The target is a helix-turn-helix DNA binding domain protein from Appavirus.

Target sequence: MSTPYAGTEGFSGTDTSRDRAETKAASAKRRQNALLRYLRERGPVGATVVDVKDAGRLVIEKGLVTHPLTAEFEHHGTASGTLSILHRAGAIARLTETRDKAHVYVLPEHIDGRPYERFVGNVEKAQIAALDDAVAEIERERSKHSPVDRLGMDVATAMLRARIRDLAAGTP

Starting minibinder sequence: MITIAQLFRRLFYFVVKYLSKKVGGNPGIKKLVYDILLYFKELKREFVADDDDEEEEDAIIERFR

Modelled complex:
């Protein structure tokens, strides 16, 4: 008795593609964890995409295995992509501060009162755009209405603008 | 003279008028409108005790649920 094993040596392209996708997901997770460890060591100084790339290059040049970043971070797309994933997930903060014309990223506990950008998702961006459009339209139409109606329109725009601020700040 | 209730009626009208056209089958915008109108209704309760408009407003709000 022998059972045919899954993933036989005569792979189809589909099987190879699935294995590659699973390997890519594991590699992406590994890169994210490595970058988080690096940012932990950097503390409030944080890191730009340039710092991340240079740390990857140093590993390559010195052959050090104890460096928190891997050589694959030498590539700009890998460094910027991993930072973006962590920022979109809320695991790191992007400060408004820049170094070498690149944004500084820190762990949230290292923000130290500095101004930073919250990631605003696609849903929130669409909501803000709809509110902006409505406010602009109400303001364009305002002069066609009675004084009493204009009061209601002004209160409406004030409240919609307050909602825009809350959405941009991430307040529920 | 304009009452606070009449002001809220106008507020509700203009928000519905200019936001409802932005929905366009987008569930995120639909939820936004629903949440805003519920907030206005709750806010109105702080200023208006006997709200003759509540039934009509509830019907409009449910369009965005």
């Amino acid at each position: 008795m022998s059972t045919p094993y899954a993933g036989t040596e005569g792979f189809s392209g589909t099987d190879t593609s699935r294995d590659r996708a699973e390997t890519k997901a594991a590699s992406a997770k590994r890169r994210q964890n490595a970058l988080l460890r690096y940012l932990r060591e950097r503390g409030p100084v944080g890191a730009t995409v340039v710092d991340v790339k240079d740390a990857g290059r140093l590993v390559i040049e010195k052959g050090l295995v104890t460096h928190p970043l891997t050589a694959e971070f030498e590539h700009h797309g890998t460094a910027s992509g991993t930072l973006s994933i962590l920022h979109r997930a809320g695991a790191i903060a992007r400060l408004t501060e820049t170094r070498d014309k690149a944004h500084v990223y820190v762990l949230p506990e290292h923000i130290d009162g500095r101004p930073y950008e919250r990631f605003v998702g696609n849903v929130e961006k669409a909501q803000i755009a709809a509110l902006d459009d409505a406010v602009a339209e109400i303001e364009r139409e305002r002069s066609k209405h009675s004084p009493v109606d204009r009061l209601g329109m002004d209160v409406a725009t004030a409240m919609l603008r307050a909602r825009i601020r809350d959405l941009a700040a991430g307040t529920p | 003279m304009i009452t606070i209730a009449q002001l809220f009626r106008r507020l509700f009208y203009f928000v519905v008028k200019y936001l409802s056209k932005k929905v366009g089958g987008n569930p995120g915008i639909k939820k936004l409108v629903y949440d805003i109108l519920l907030y206005f209704k709750e806010l109105k309760r702080e200023f208006v005790a006997d709200d003759d408009d509540e039934e009509e407003e509830d019907a409009i709000i449910e369009r965005f649920r």

Every structure here is a computed model of binder and target, and every outcome is a prediction from those models rather than a measurement.

## Design 1: I36Y

With I36Y, in the binder's second helix, predicted binding is far weaker than for the starting design, which is the first baseline. The isoleucine rests against the target's R163, whereas the tyrosine variant cannot be placed reliably on the target. A large aromatic ring may not fit here, though there are no trustworthy new contacts to confirm that. The baseline keeps I36.

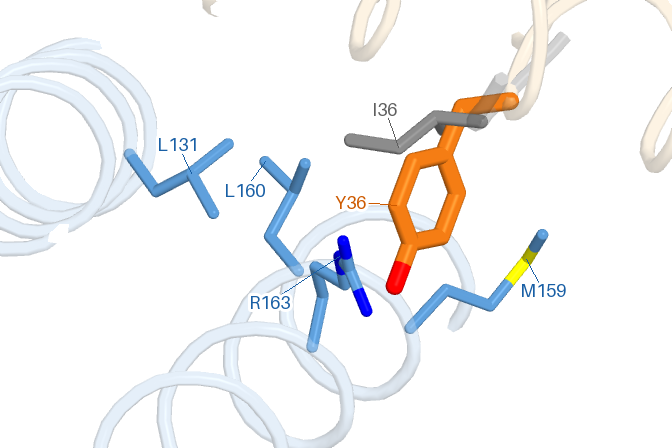
I36Y, with the old side chain in gray, the new one in orange, and target residues L131, M159, L160 and R163 in blue. Only one of the repeated predictions is pictured each time, with dashes for its possible hydrogen bonds; some don't hold up in repeat predictions, and the text doesn't count them.

## Design 2: L7I

L7I, in the binder's first helix, is predicted to be tolerated, with no real gain or loss. Both isomers touch the target's L151, so this contact seems to accept either shape. The binder's R10 loses touch with target V148 at no apparent cost. The baseline is unchanged.

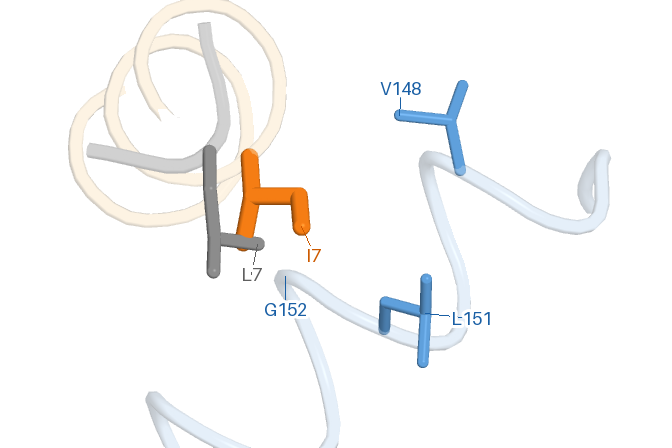
L7I beside target residues V148, L151 and G152.

## Design 3: F14K

The calculation strongly disfavors F14K, in the first helix. The phenylalanine lies against the target's H145, D149 and M153, and with lysine the model finds no convincing arrangement of the complex. Although lysine could in principle pair with D149, this site probably needs the broad nonpolar face of a ring, which a flexible, charged chain cannot supply. The binder keeps F14.

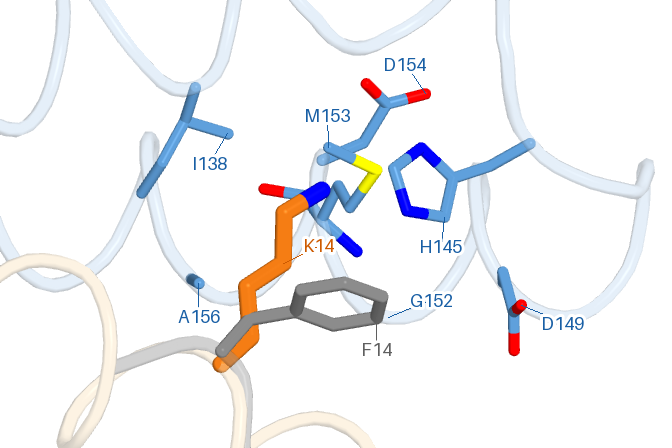
The F14K variant laid onto the baseline's pose, with target residues including H145, D149 and M153.

## Design 4: K21D

K21D, further along the first helix, is predicted to be highly damaging. The lysine forms a salt bridge with the target's E137, while the aspartate variant has no dependable bound position. Putting an acid near another acid may contribute, as may aspartate's short reach and poor fit in helices, but this design cannot separate those effects. The mutation is dropped.

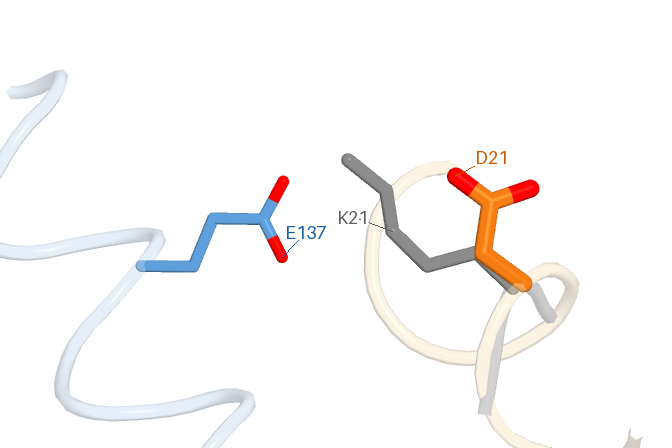
K21D and the target's E137.

## Design 5: G28D

Predicted binding becomes far stronger with G28D, in the second helix. Glycine offers only a backbone hydrogen bond to the target's Q127. Aspartate preserves that bond and also reaches target V123. The gain plausibly comes from having a side chain to cover this nonpolar spot, and need not involve the charge. This design becomes the baseline.

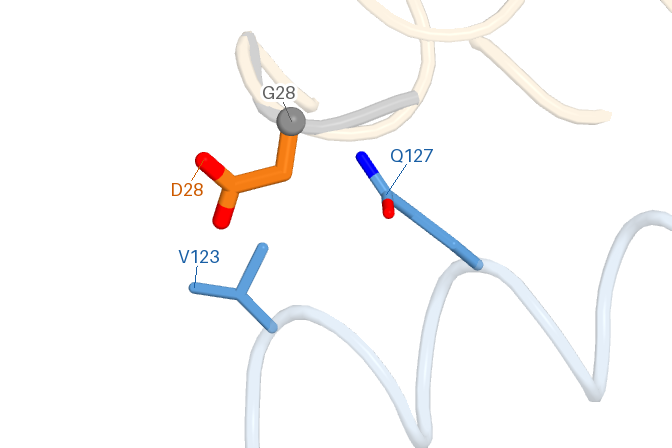
G28D with target residues V123 and Q127.

## Design 6: L11A

L11A, in the first helix, is predicted to stabilize the complex. Leucine touches the target's V155, A156 and M159, while alanine sits against G152 and V155. Elsewhere, binder L7 gains target V155, binder V15 gains A156 and binder I36 gains L160, although binder Y39 loses M159.

A glycine such as G152 leaves the target's helix open to close approach, so a smaller side chain opposite it may let the surrounding surfaces settle together. L11A joins G28D in the baseline.

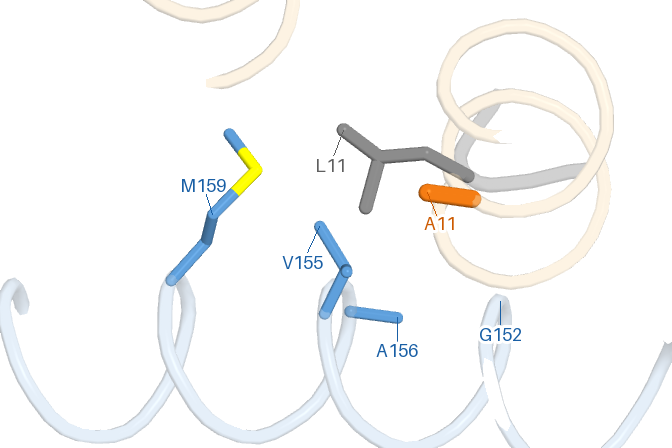
L11A facing target residues G152, V155, A156 and M159.

## Design 7: D28S and L32D

Together, the second-helix mutations D28S and L32D are far inferior by the score. Serine retains the backbone hydrogen bond to target Q127 but gives up V123. At binder position 32, aspartate still touches Q127, but trades the nonpolar contact with target L131 for a salt bridge to R163. Meanwhile, the binder's D35 loses its own bridge to R163, and its I29 loses target A126.

One salt bridge thus replaces another while nonpolar contacts disappear, a likely reason for the decline. Neither mutation can be blamed alone, and neither is kept.

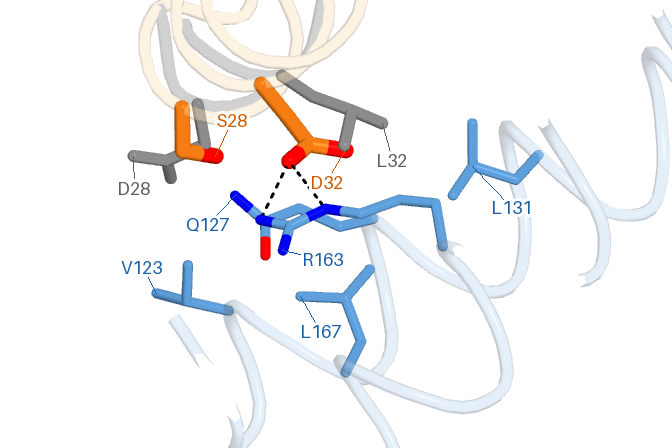
L32D and D28S among target residues V123, Q127, L131, R163 and L167.

## Design 8: L7V and V15L

The calculation favors the first-helix pair L7V and V15L. The smaller valine at position 7 holds on to target L151 and lets go of V155. The longer leucine at position 15 keeps target A156 and extends to L160. Around them, binder I2 picks up target P147 and L151, and binder R10 shifts from V148 toward D149. Binder Y18 and L19 lose their respective contacts with E141 and L131.

Trimming one side chain while lengthening another may match the target's nonpolar surface better, but the credit cannot be divided. Both mutations enter the baseline.

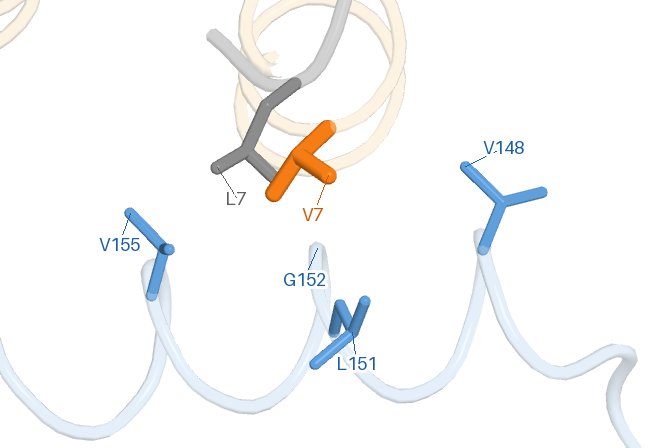
L7V near target residues V148, L151, G152 and V155.

## Design 9: D35E

D35E, in the second helix, leaves predicted binding about the same. In this baseline the aspartate only grazes the target's R163, and the longer glutamate forms a salt bridge with it. The attraction may be offset by the cost of shedding water and immobilizing a flexible side chain. The baseline retains D35.

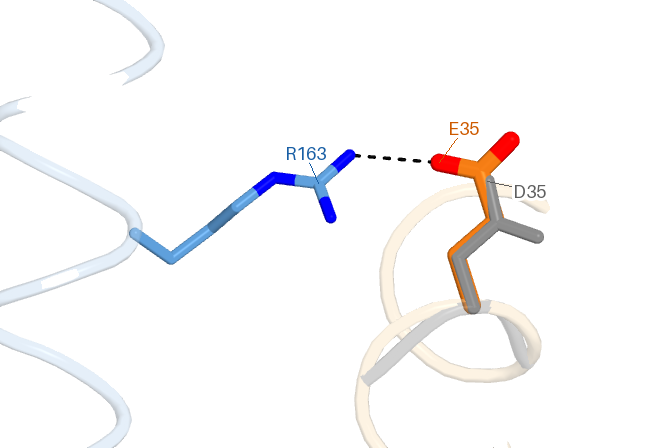
D35E and the target's R163.

## Design 10: L19K and D28I

Combining L19K in the first helix with D28I in the second is predicted to destabilize the complex. Leucine 19 touches target L160, whereas lysine lies against L131. Isoleucine 28 contacts target V123 and Q127 but lacks the backbone hydrogen bond. The binder's K22 and I29 both lose target A130.

Bringing a charge into a leucine-rich patch is a plausible cost, though the change at position 28 could also matter. Both mutations are set aside.

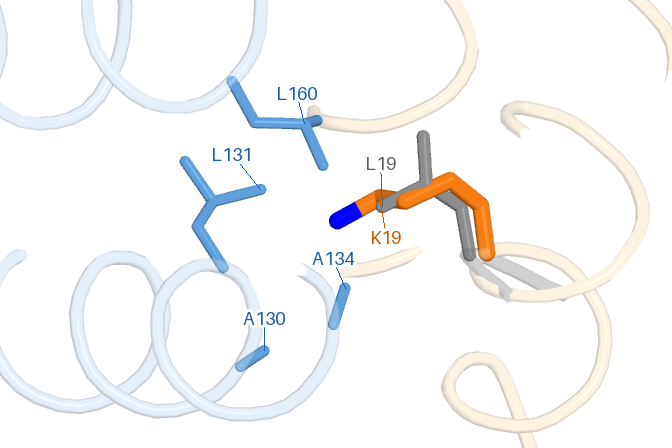
L19K with target residues A130, L131, A134 and L160.

## Design 11: K22R

By the score, K22R in the first helix is level with the baseline. Lysine already touches the target's A130 and D133 and forms a salt bridge with E137. Arginine does all of this, adding a contact with A134 and a hydrogen bond to the backbone of D133. These extra contacts bring no computed benefit, so the binder keeps K22.

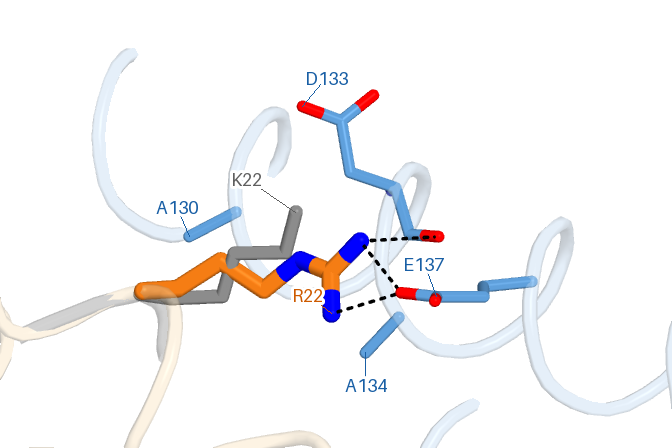
K22R alongside target residues A130, D133, A134 and E137.

## Design 12: R10A and K21E

R10A and K21E, both in the first helix, are predicted to be tolerated together. Alanine gives up the salt bridge to target D149 and only brushes V148, D149 and G152. Glutamate replaces the bridge to target E137 with a nearby like charge, while binder K22 gains a contact with A134.

Neither bridge appears essential, so charge reversal alone is a poor explanation for the large predicted loss with K21D. Glutamate's greater length and better fit in a helix may make the difference, although the accompanying R10A clouds the comparison. The baseline stands.

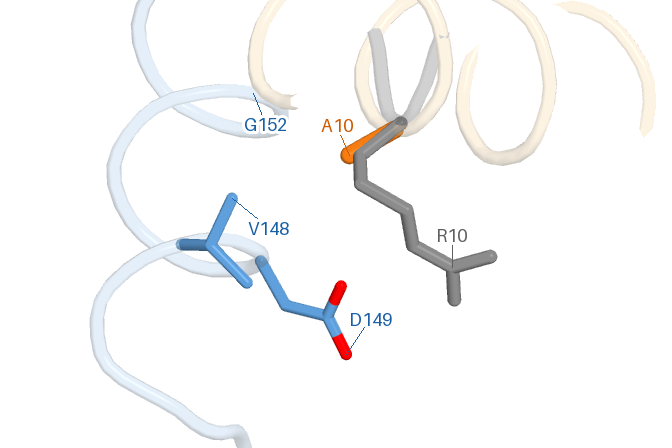
R10A opposite target residues V148, D149 and G152.

## Design 13: F40Y

The calculation is essentially indifferent to F40Y, in the second helix. Either ring leans on the target's M159, suggesting that the added hydroxyl leaves the useful surface intact. A salt bridge also appears between binder D35 and target R163, without an overall gain. F40 stays in the baseline.

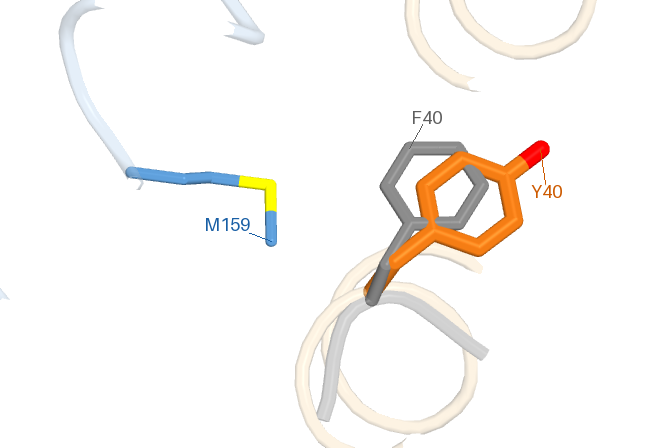
F40Y next to the target's M159.

## Design 14: I36V

Predicted binding holds steady with I36V, in the second helix. Isoleucine nestles against the target's L131, L160 and R163, while the shorter valine only skims M159, L160 and R163. Binder D35 again bridges to R163, which might compensate. Considering I36Y on the earlier baseline, this position seems to cope better with a little less bulk than with much more. The mutation is not carried forward.

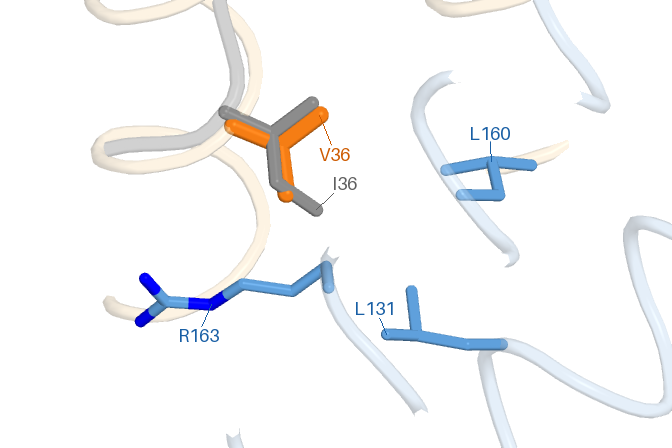
I36V with target residues L131, L160 and R163.

## Design 15: D52E and E54A

D52E, in a binder loop, and E54A, in the third helix, together make no appreciable difference to predicted binding. Neither position has a consistent contact with the target before or after, which probably explains the result. The baseline remains as it is.

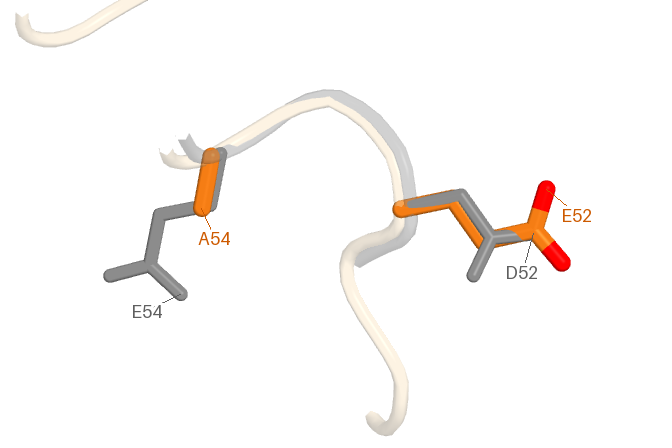
D52E and E54A, with no target residue close enough to be drawn.

## Design 16: D28L

D28L, in the second helix, is neither superior nor inferior by the score. Leucine maintains the contact with target V123 but loses the backbone hydrogen bond to Q127. That an acid and a hydrocarbon perform alike supports the idea that reaching V123 matters more than charge. The baseline keeps D28.

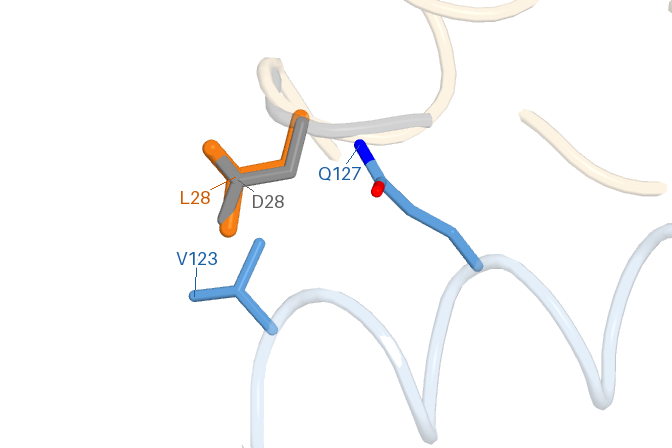
D28L beside target residues V123 and Q127.

## What this target wants from a binder

The best design overall is design 8, which carries L7V, L11A, V15L and G28D. Its predicted binding is far stronger than that of the start, and its interface is modelled with confidence.

Final sequence: MITIAQVFRRAFYFLVKYLSKKVGGNPDIKKLVYDILLYFKELKREFVADDDDEEEEDAIIERFR

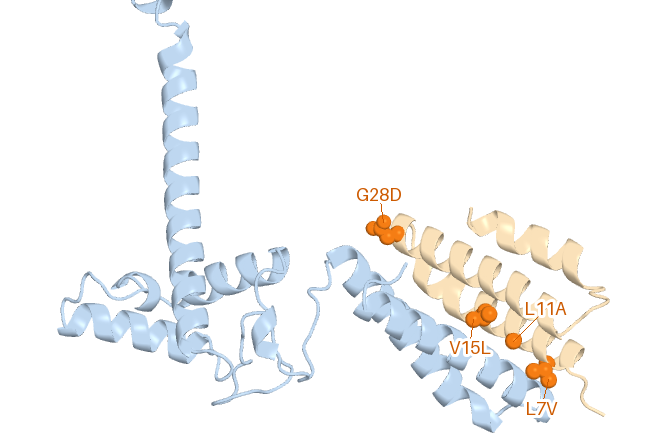
The whole final complex, with the target in pale blue, the binder in pale orange and the side chains that differ from the start as orange spheres.

The predictions favor a largely nonpolar face spread across two binder helices, with side chains sized to the target's surface. On the first helix, that means a small alanine at position 11, facing target G152 and V155, and phenylalanine at 14, against H145, D149 and M153. Valine at 7 and leucine at 15 are favored as a pair, covering target L151, A156 and L160. Binder I2, Y18 and L19 extend this face, and either lysine or arginine at 22 can pair with target E137.

On the second helix, the calculation prefers a side chain at position 28 that reaches target V123, with aspartate and leucine serving about equally. Leucine at 32 and a medium-sized aliphatic residue at 36 cover the area around target L131, L160 and R163. At 40, phenylalanine or tyrosine suits target M159.

The changes predicted to be worth avoiding are lysine at binder position 14, aspartate at 21, tyrosine at 36, and a return to glycine at 28 or leucine at 11. Charges at 19 and 32 are also suspect, though each is tested only alongside another mutation. Added salt bridges bring no predicted gain in these designs, where the improvements appear to come from a closer fit in shape.